# Varying a minibinder against a bacterial YbjN domain-containing protein

The target is a bacterial YbjN domain-containing protein.

Target sequence: MARVRLGPDTIRAILEEGGWPCHRIADDTFRSLFQGKNASFPFFVRIDPAGFVVFAIVPYLRSPSDAAIAGKLYARLLELNQSLLMAKFSIDDDLDVVLSVEYAVAELDRSEFDDALDVLSYYADRHYDELRKLCAGSDAIGRTGV

Starting binder: GEVDLDDLEEVAEELKEGLELFFGEENVEEVYEKVKPYLEENDGRSLVKAYFEVDGYDYLLIYDLATNIFKMERR

A model of the two together, with the target as the first chain:
Amino acid sequence: MARVRLGPDTIRAILEEGGWPCHRIADDTFRSLFQGKNASFPFFVRIDPAGFVVFAIVPYLRSPSDAAIAGKLYARLLELNQSLLMAKFSIDDDLDVVLSVEYAVAELDRSEFDDALDVLSYYADRHYDELRKLCAGSDAIGRTGV
Amino acid sequence: GEVDLDDLEEVAEELKEGLELFFGEENVEEVYEKVKPYLEENDGRSLVKAYFEVDGYDYLLIYDLATNIFKMERR
């Protein structure tokens, strides 16, 4: 199978051909949306100059401001990471929870692009309700005022 | 906290993207106008629940302002 060289026009074409909403928000970044069983999730596809494609939901959750609840959330995220295939949970500099899939561009073709979206959507939809409920009873970081 | 006017405009752009998925580009503005009062009366909560009718069907939209993750239910 011939590999397709990924670039911004290739990503747009793949998303549009698959019926995905596609908004280019930067030279190297597209925003899209997938519909799971339980919710619809905005996500990004970004081509990193170092030669990676990143598929990410950011934020997947905002971190709770209560430290004990945040600790439980983070422990659960690490626990889930042990069982996730091809995907990971992380927290960014704003403490937003991120769910992401990363591939080296040189090894990514159309079927692997589609697999990345399937993996992202499956895990996002599967774990969202549980993780959101863990955050119940705490305001998000940055919302301690009225 | 409170949503200011700039934040509301950013939410509107993100919300319209989601509405486009369900109702098509040509219907987004009509549907947004039905959802908008629920955004405007939102009292600092992160979840907005909007009830509206499109083409004879009733919908419930549950929208998370913090993440733009949402659920659309046809009633």

Every structure and outcome here is a prediction, and none rests on a binding measurement.

## The first helix and the third strand

Trial 1: what do the binder mutations G1L, E17F and T67A do? G1 has no stable partner, E17 lies against target H23 and forms a salt bridge with target R31, and loop residue T67 touches target P59 and L61.

Prediction: The variant is less likely to bind than the start, which remains the running best. The model cannot place it reliably. Losing E17's charge or trimming T67 may be responsible.

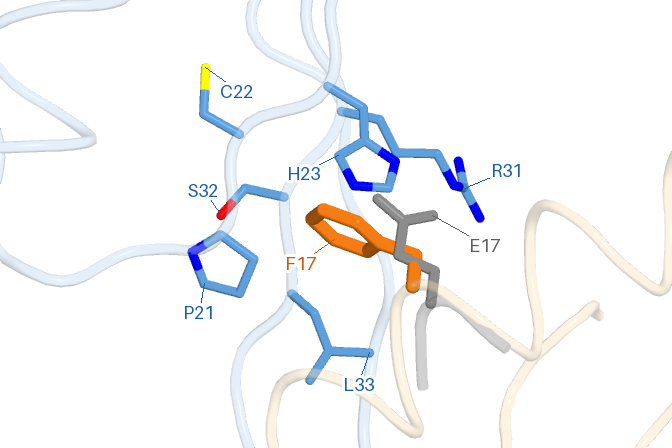
E17F near target H23 and R31, with the old side chain gray, the new one orange and target residues blue. Here and below, any dashes link polar atoms that lie close in one sampled model; only those that persist from model to model count as bonds in the text.

Trial 2: how do E14I and I69V fare? On the binder's first helix, E14 pairs with the charge of target R31. On its third strand, I69 nestles against target F41, Y60 and Y128.

Prediction: By the model, binding is far less likely. No dependable pose emerges. Isoleucine cannot form the salt bridge, and the shorter valine may cover the aromatic patch less fully.

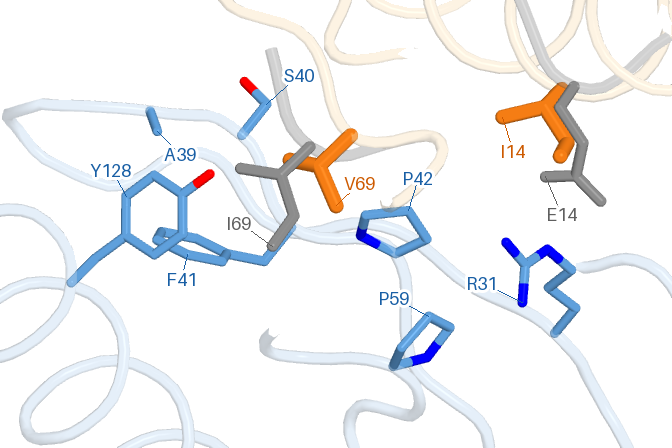
I69V and E14I overlaid on the earlier pose, near target R31, F41 and Y128.

Trial 3: what about E17Q with I69F? These replace the binder's acid beside target H23 and R31, and its isoleucine on the target's aromatic patch.

Prediction: This pair is much less likely to bind, and its placement is uncertain. Glutamine gives up the charge, while a rigid phenyl ring may not fit where isoleucine does.

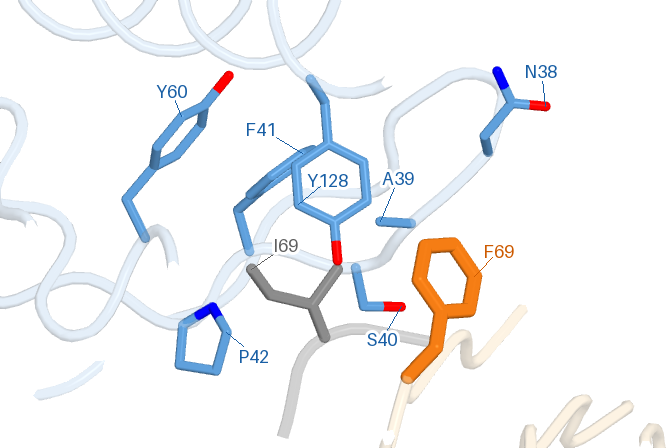
I69F among target F41, Y60 and Y128.

Trial 4: what follows from G18R and A66D? Binder G18, in the helix, only grazes target L33, while A66, in a loop, rests against target R62.

Prediction: The modelled chance of binding falls sharply. Without a reliable pose the cause is unclear, though a long arginine in place of glycine could crowd the helix against the target.

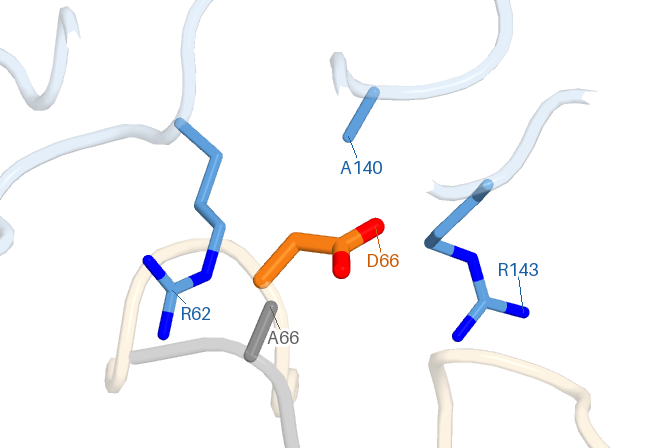
A66D overlaid on the earlier pose, near target R62, A140 and R143.

Trial 5: how does the binder respond to E2D, E17K and F70D? E2 has no lasting contact, and E17 meets target H23 and R31. Strand residue F70 touches target L33 and S40, and its backbone hydrogen-bonds to that of S40.

Prediction: It is far less likely to bind, and the model settles on no clear arrangement. Aspartate removes a broad nonpolar surface, and lysine may repel target R31.

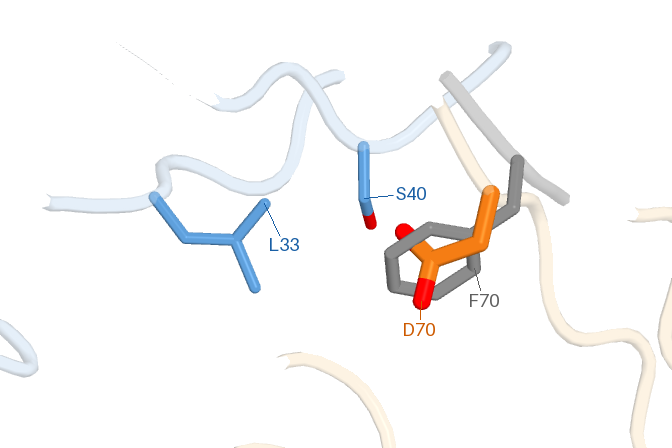
F70D overlaid on the earlier pose, beside target L33 and S40.

## The helix beside target L33 and Q35

Trial 6: what happens with E20R, F22Y and R45E? In the binder's helix, E20 has no regular partner and F22 touches target Q35. Loop residue R45 just brushes target R143.

Prediction: The model finds this design far more likely to bind, and all three mutations pass into the running best. Binder R20 now lies against target H23, Y22 reaches target L33 as well as Q35, and E45 holds no contact. Binder L21 gains packing against target R31 and S32, while E17 loses its salt bridge. A more snugly seated helix may outweigh that loss, but no single mutation can take the credit.

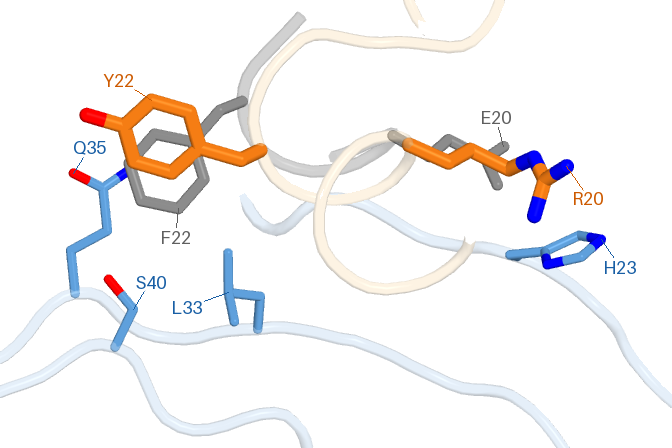
F22Y and E20R near target H23, L33 and Q35, with the old binder overlaid on the new pose.

Trial 7: where do L21I and Y22M lead? Binder L21 sits among target P21, R31, S32 and L33, and Y22 covers target L33 and Q35.

Prediction: Binding becomes much less likely than for the running best, with no trustworthy pose. Isoleucine branches closer to the backbone than leucine, and methionine lacks a ring, so either could spoil the helix's fit.

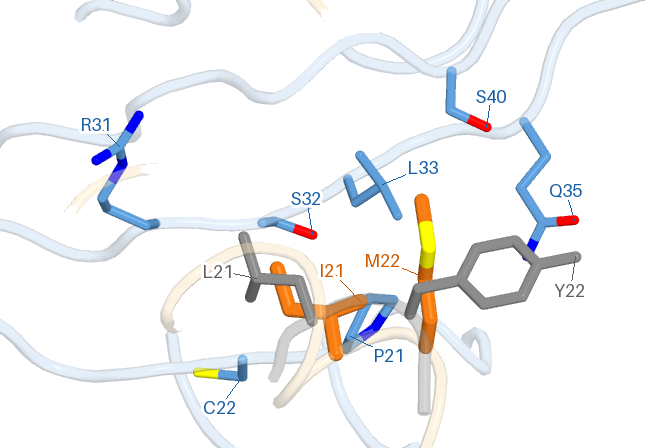
L21I and Y22M overlaid on the earlier pose, near target P21, L33 and Q35.

## The loop and strand along the aromatic patch

Trial 8: what is the effect of L21S, T67L and I69H? Binder L21 touches target P21 and R31 through L33, T67 meets target P59 and L61, and I69 occupies the aromatic patch.

Prediction: The variant is far less likely to bind, and the model leaves its position unresolved. Serine and histidine bring polar groups to sites held by hydrocarbon, plausibly weakening the packing of both helix and strand.

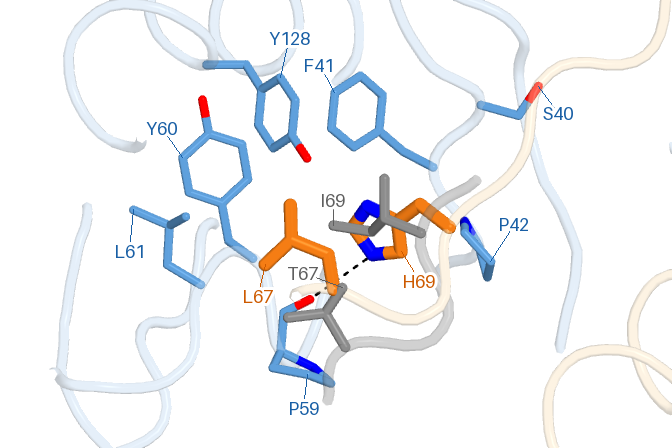
I69H and T67L near target F41, P59, L61 and Y128.

Trial 9: what comes of I69A with F70Y? Binder I69 contacts target F41, Y60 and Y128, and its neighbor F70 contacts target L33 and S40.

Prediction: The computed likelihood of binding drops steeply. Binder Y70 keeps the old contacts, backbone hydrogen bond included, but A69 no longer reaches target Y60. The pose shifts: binder L21 trades target R31 and S32 for Q35, while binder L47 and I62 meet target V146. Alanine may be too small to hold the strand in place.

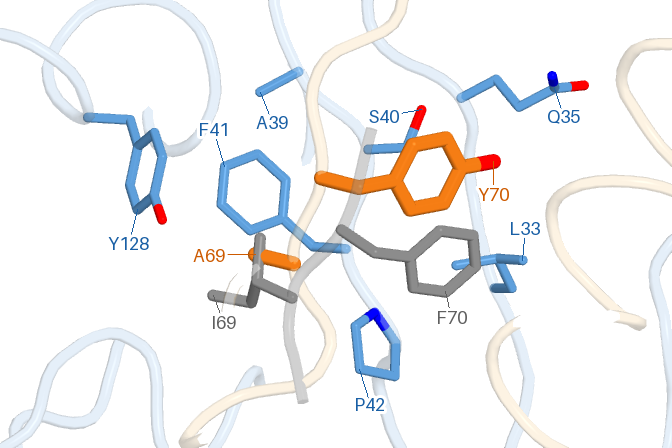
I69A and F70Y near target L33, S40, F41 and Y128.

Trial 10: how do Y22F, I69R and F70I compare? Binder Y22 lies against target L33 and Q35, I69 against the aromatic patch, and F70 against target L33 and S40.

Prediction: Together they make binding much less likely, by the model, and no firm pose results. Burying arginine's charge is probably costly, though the lost hydroxyl at binder position 22 and ring at 70 could also matter.

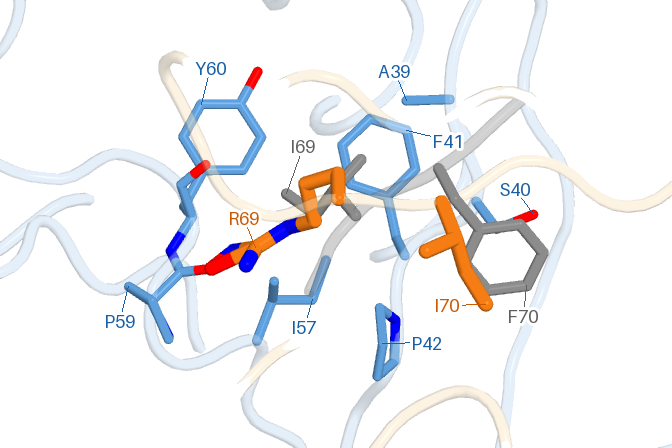
I69R and F70I near target S40, F41 and Y60.

Trial 11: what do G1Q, A66Y and T67V change? Binder G1 has no settled contact, A66 touches target R62 and makes a backbone hydrogen bond to it, and T67 meets target P59 and L61.

Prediction: This design is far less likely to bind and cannot be positioned with confidence. Tyrosine may be too bulky for the loop, and valine keeps threonine's shape but lacks a potentially useful hydroxyl.

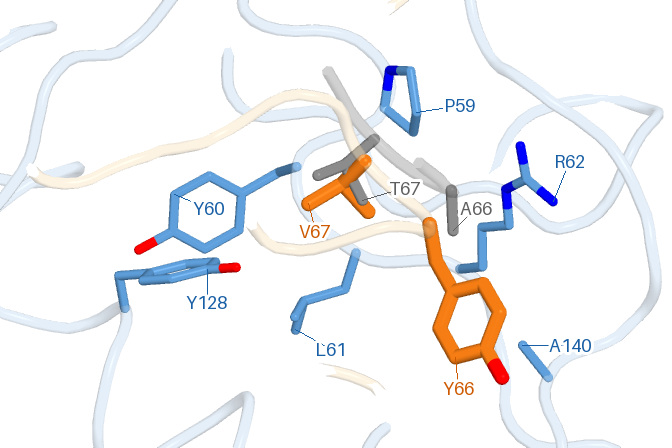
T67V and A66Y beside target P59, L61 and R62.

Trial 12: what if A66D comes with I69P? Binder A66 adjoins target R62, and I69 sits on the aromatic patch.

Prediction: The model rates binding as much less likely. Yet binder D66 makes a backbone hydrogen bond with target R62, touches A140 and forms a salt bridge with R143, while binder P69 keeps the aromatic contacts. Binder T67 leaves target P59 and hydrogen-bonds to Y128, and binder N68 engages target P42 and V58. These contacts do not explain the drop. Proline, lacking a backbone NH, may strain the strand.

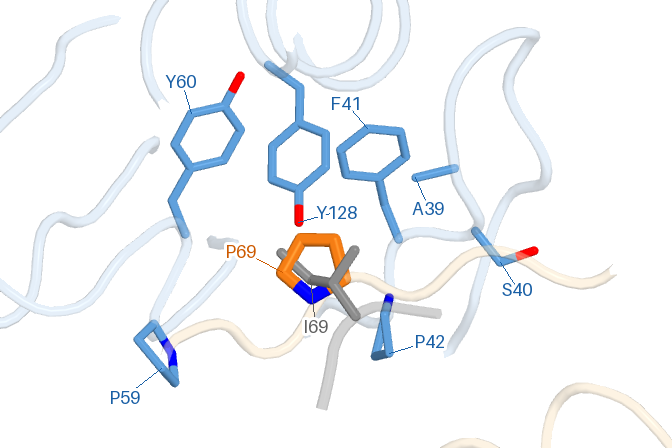
I69P among target F41, Y60 and Y128.

## The margins of the interface

Trial 13: how do S46E and L60Y play out? Binder S46 lies in a loop and L60 on the second strand, and neither consistently touches the target.

Prediction: The design is more likely to bind and becomes the running best, carrying both mutations forward. Neither new residue makes a stable target contact, so the interface offers no direct explanation. An effect on the binder's own fold or overall charge is possible.

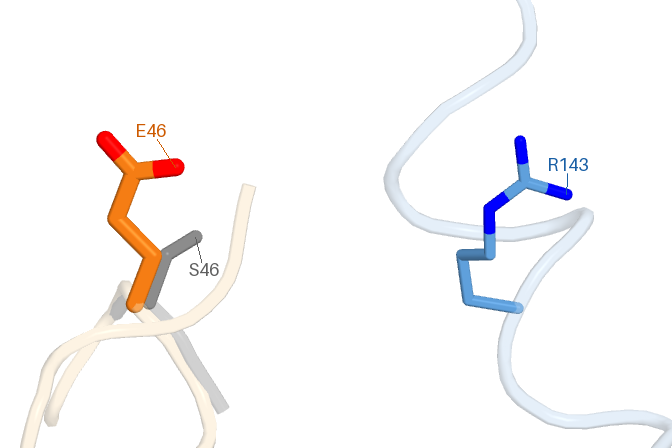
S46E shown with target R143.

## Across the helix and strand

Trial 14: what results from L21F and I69R? Binder L21 fits against target P21 and R31 through L33, and I69 against target F41, Y60 and Y128.

Prediction: Against the new running best, binding is far less likely. The model finds no convincing pose. Phenylalanine may overfill the leucine's site, and arginine again brings charge to a largely nonpolar patch.

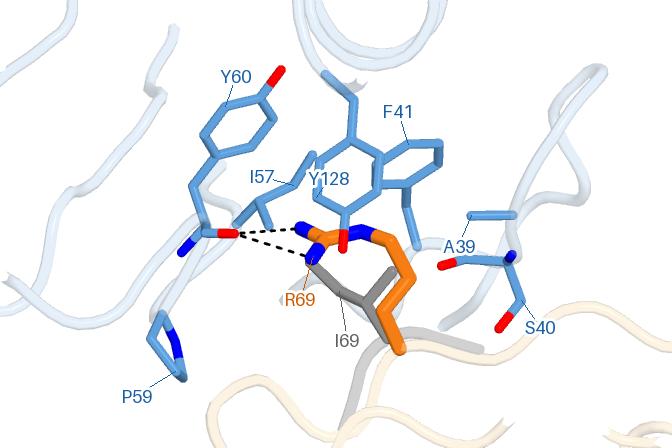
I69R near target F41, Y60 and Y128.

Trial 15: how does the helix take E17Y, L21M and Y22N? Binder E17 touches and hydrogen-bonds to target H23, L21 meets target P21 and R31 through L33, and Y22 spans target L33 and Q35.

Prediction: The variant comes out much less likely to bind. Binder Y17 leaves target H23 to lie against R31 and S32, hydrogen-bonding to their backbone. M21 touches target P21, L33 and Q35, and N22 only hydrogen-bonds to target Q35. The new polar bonds seem a poor substitute for the earlier packing.

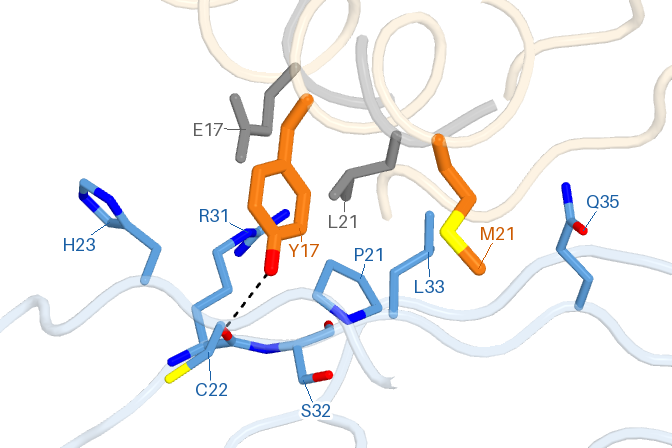
L21M and E17Y near target H23, R31, S32 and L33, with the old binder overlaid on the new pose.

Trial 16: what about E14W and N68Q? Binder E14 forms a salt bridge with target R31, and strand residue N68 skims target P42.

Prediction: By the model, the chance of binding is far lower. Binder W14 lies across target H23, R31 and S32, and Q68 hydrogen-bonds to target R31. The pose shifts, bringing binder L21, E46 and K71 to target F34, R62 and Y128, respectively. However, L21 loses target R31 and S32, and Y22 loses target L33, suggesting that the large tryptophan displaces the helix.

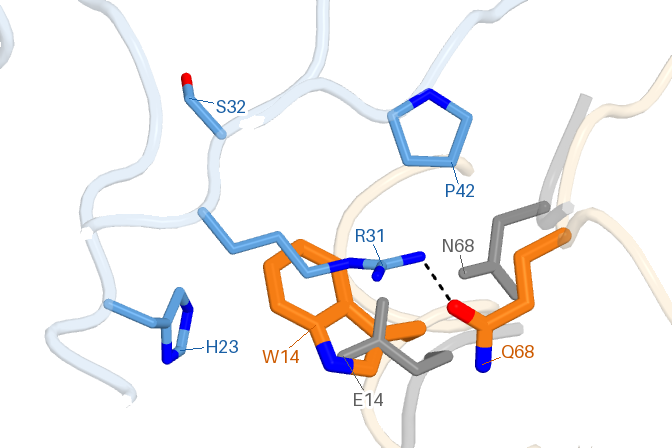
E14W and N68Q near target H23, R31 and P42, with the old binder overlaid on the new pose.

Trial 17: what do Y22W, A66E and F70W bring? Binder Y22 contacts target L33 and Q35, A66 contacts target R62, and F70 contacts target L33 and S40.

Prediction: Binding is much less likely, and the modelled placement is unreliable. The larger rings may crowd each other around target L33, outweighing any attraction between glutamate and target R62.

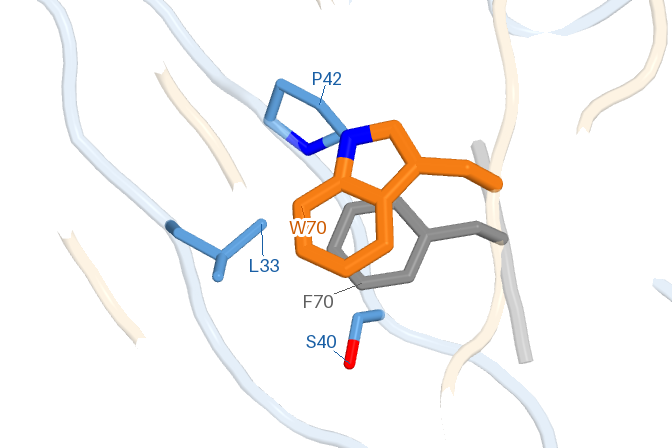
F70W overlaid on the earlier pose, near target L33, S40 and P42.

## What the target wants from a binder

The best design overall comes from trial 13 and carries E20R, F22Y, R45E, S46E and L60Y. The model is confident in its interface and finds it far more likely to bind than the start.

Final binder: GEVDLDDLEEVAEELKEGLRLYFGEENVEEVYEKVKPYLEENDGEELVKAYFEVDGYDYYLIYDLATNIFKMERR

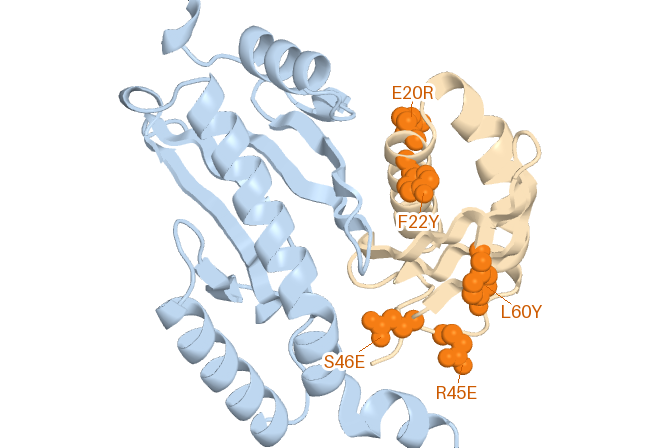
The final complex, with the target pale blue, the binder pale orange and side chains that differ from the start as orange spheres.

Every trial combines mutations, so preferences at single positions are inferences. On the binder's helix, the predictions favor leucine at 21 against target P21 and R31 through L33, and tyrosine at 22 across target L33 and Q35. Beside them, glutamate at 14 pairs with target R31, and glutamate at 17 hydrogen-bonds to target H23.

On the binder's loop and strand, they favor a small alanine at 66 by target R62 and threonine at 67 by target P59 and L61. Isoleucine at 69 suits target F41, Y60 and Y128, while phenylalanine at 70 covers target L33 and pairs its backbone with target S40.

The predictions argue against shrinking, enlarging or adding polarity to binder L21, I69 and F70, against proline in the strand, and against bulk at binder positions 14 and 66. New contacts alone are no guarantee of improvement: the favored designs keep this nonpolar core intact and vary the residues around it.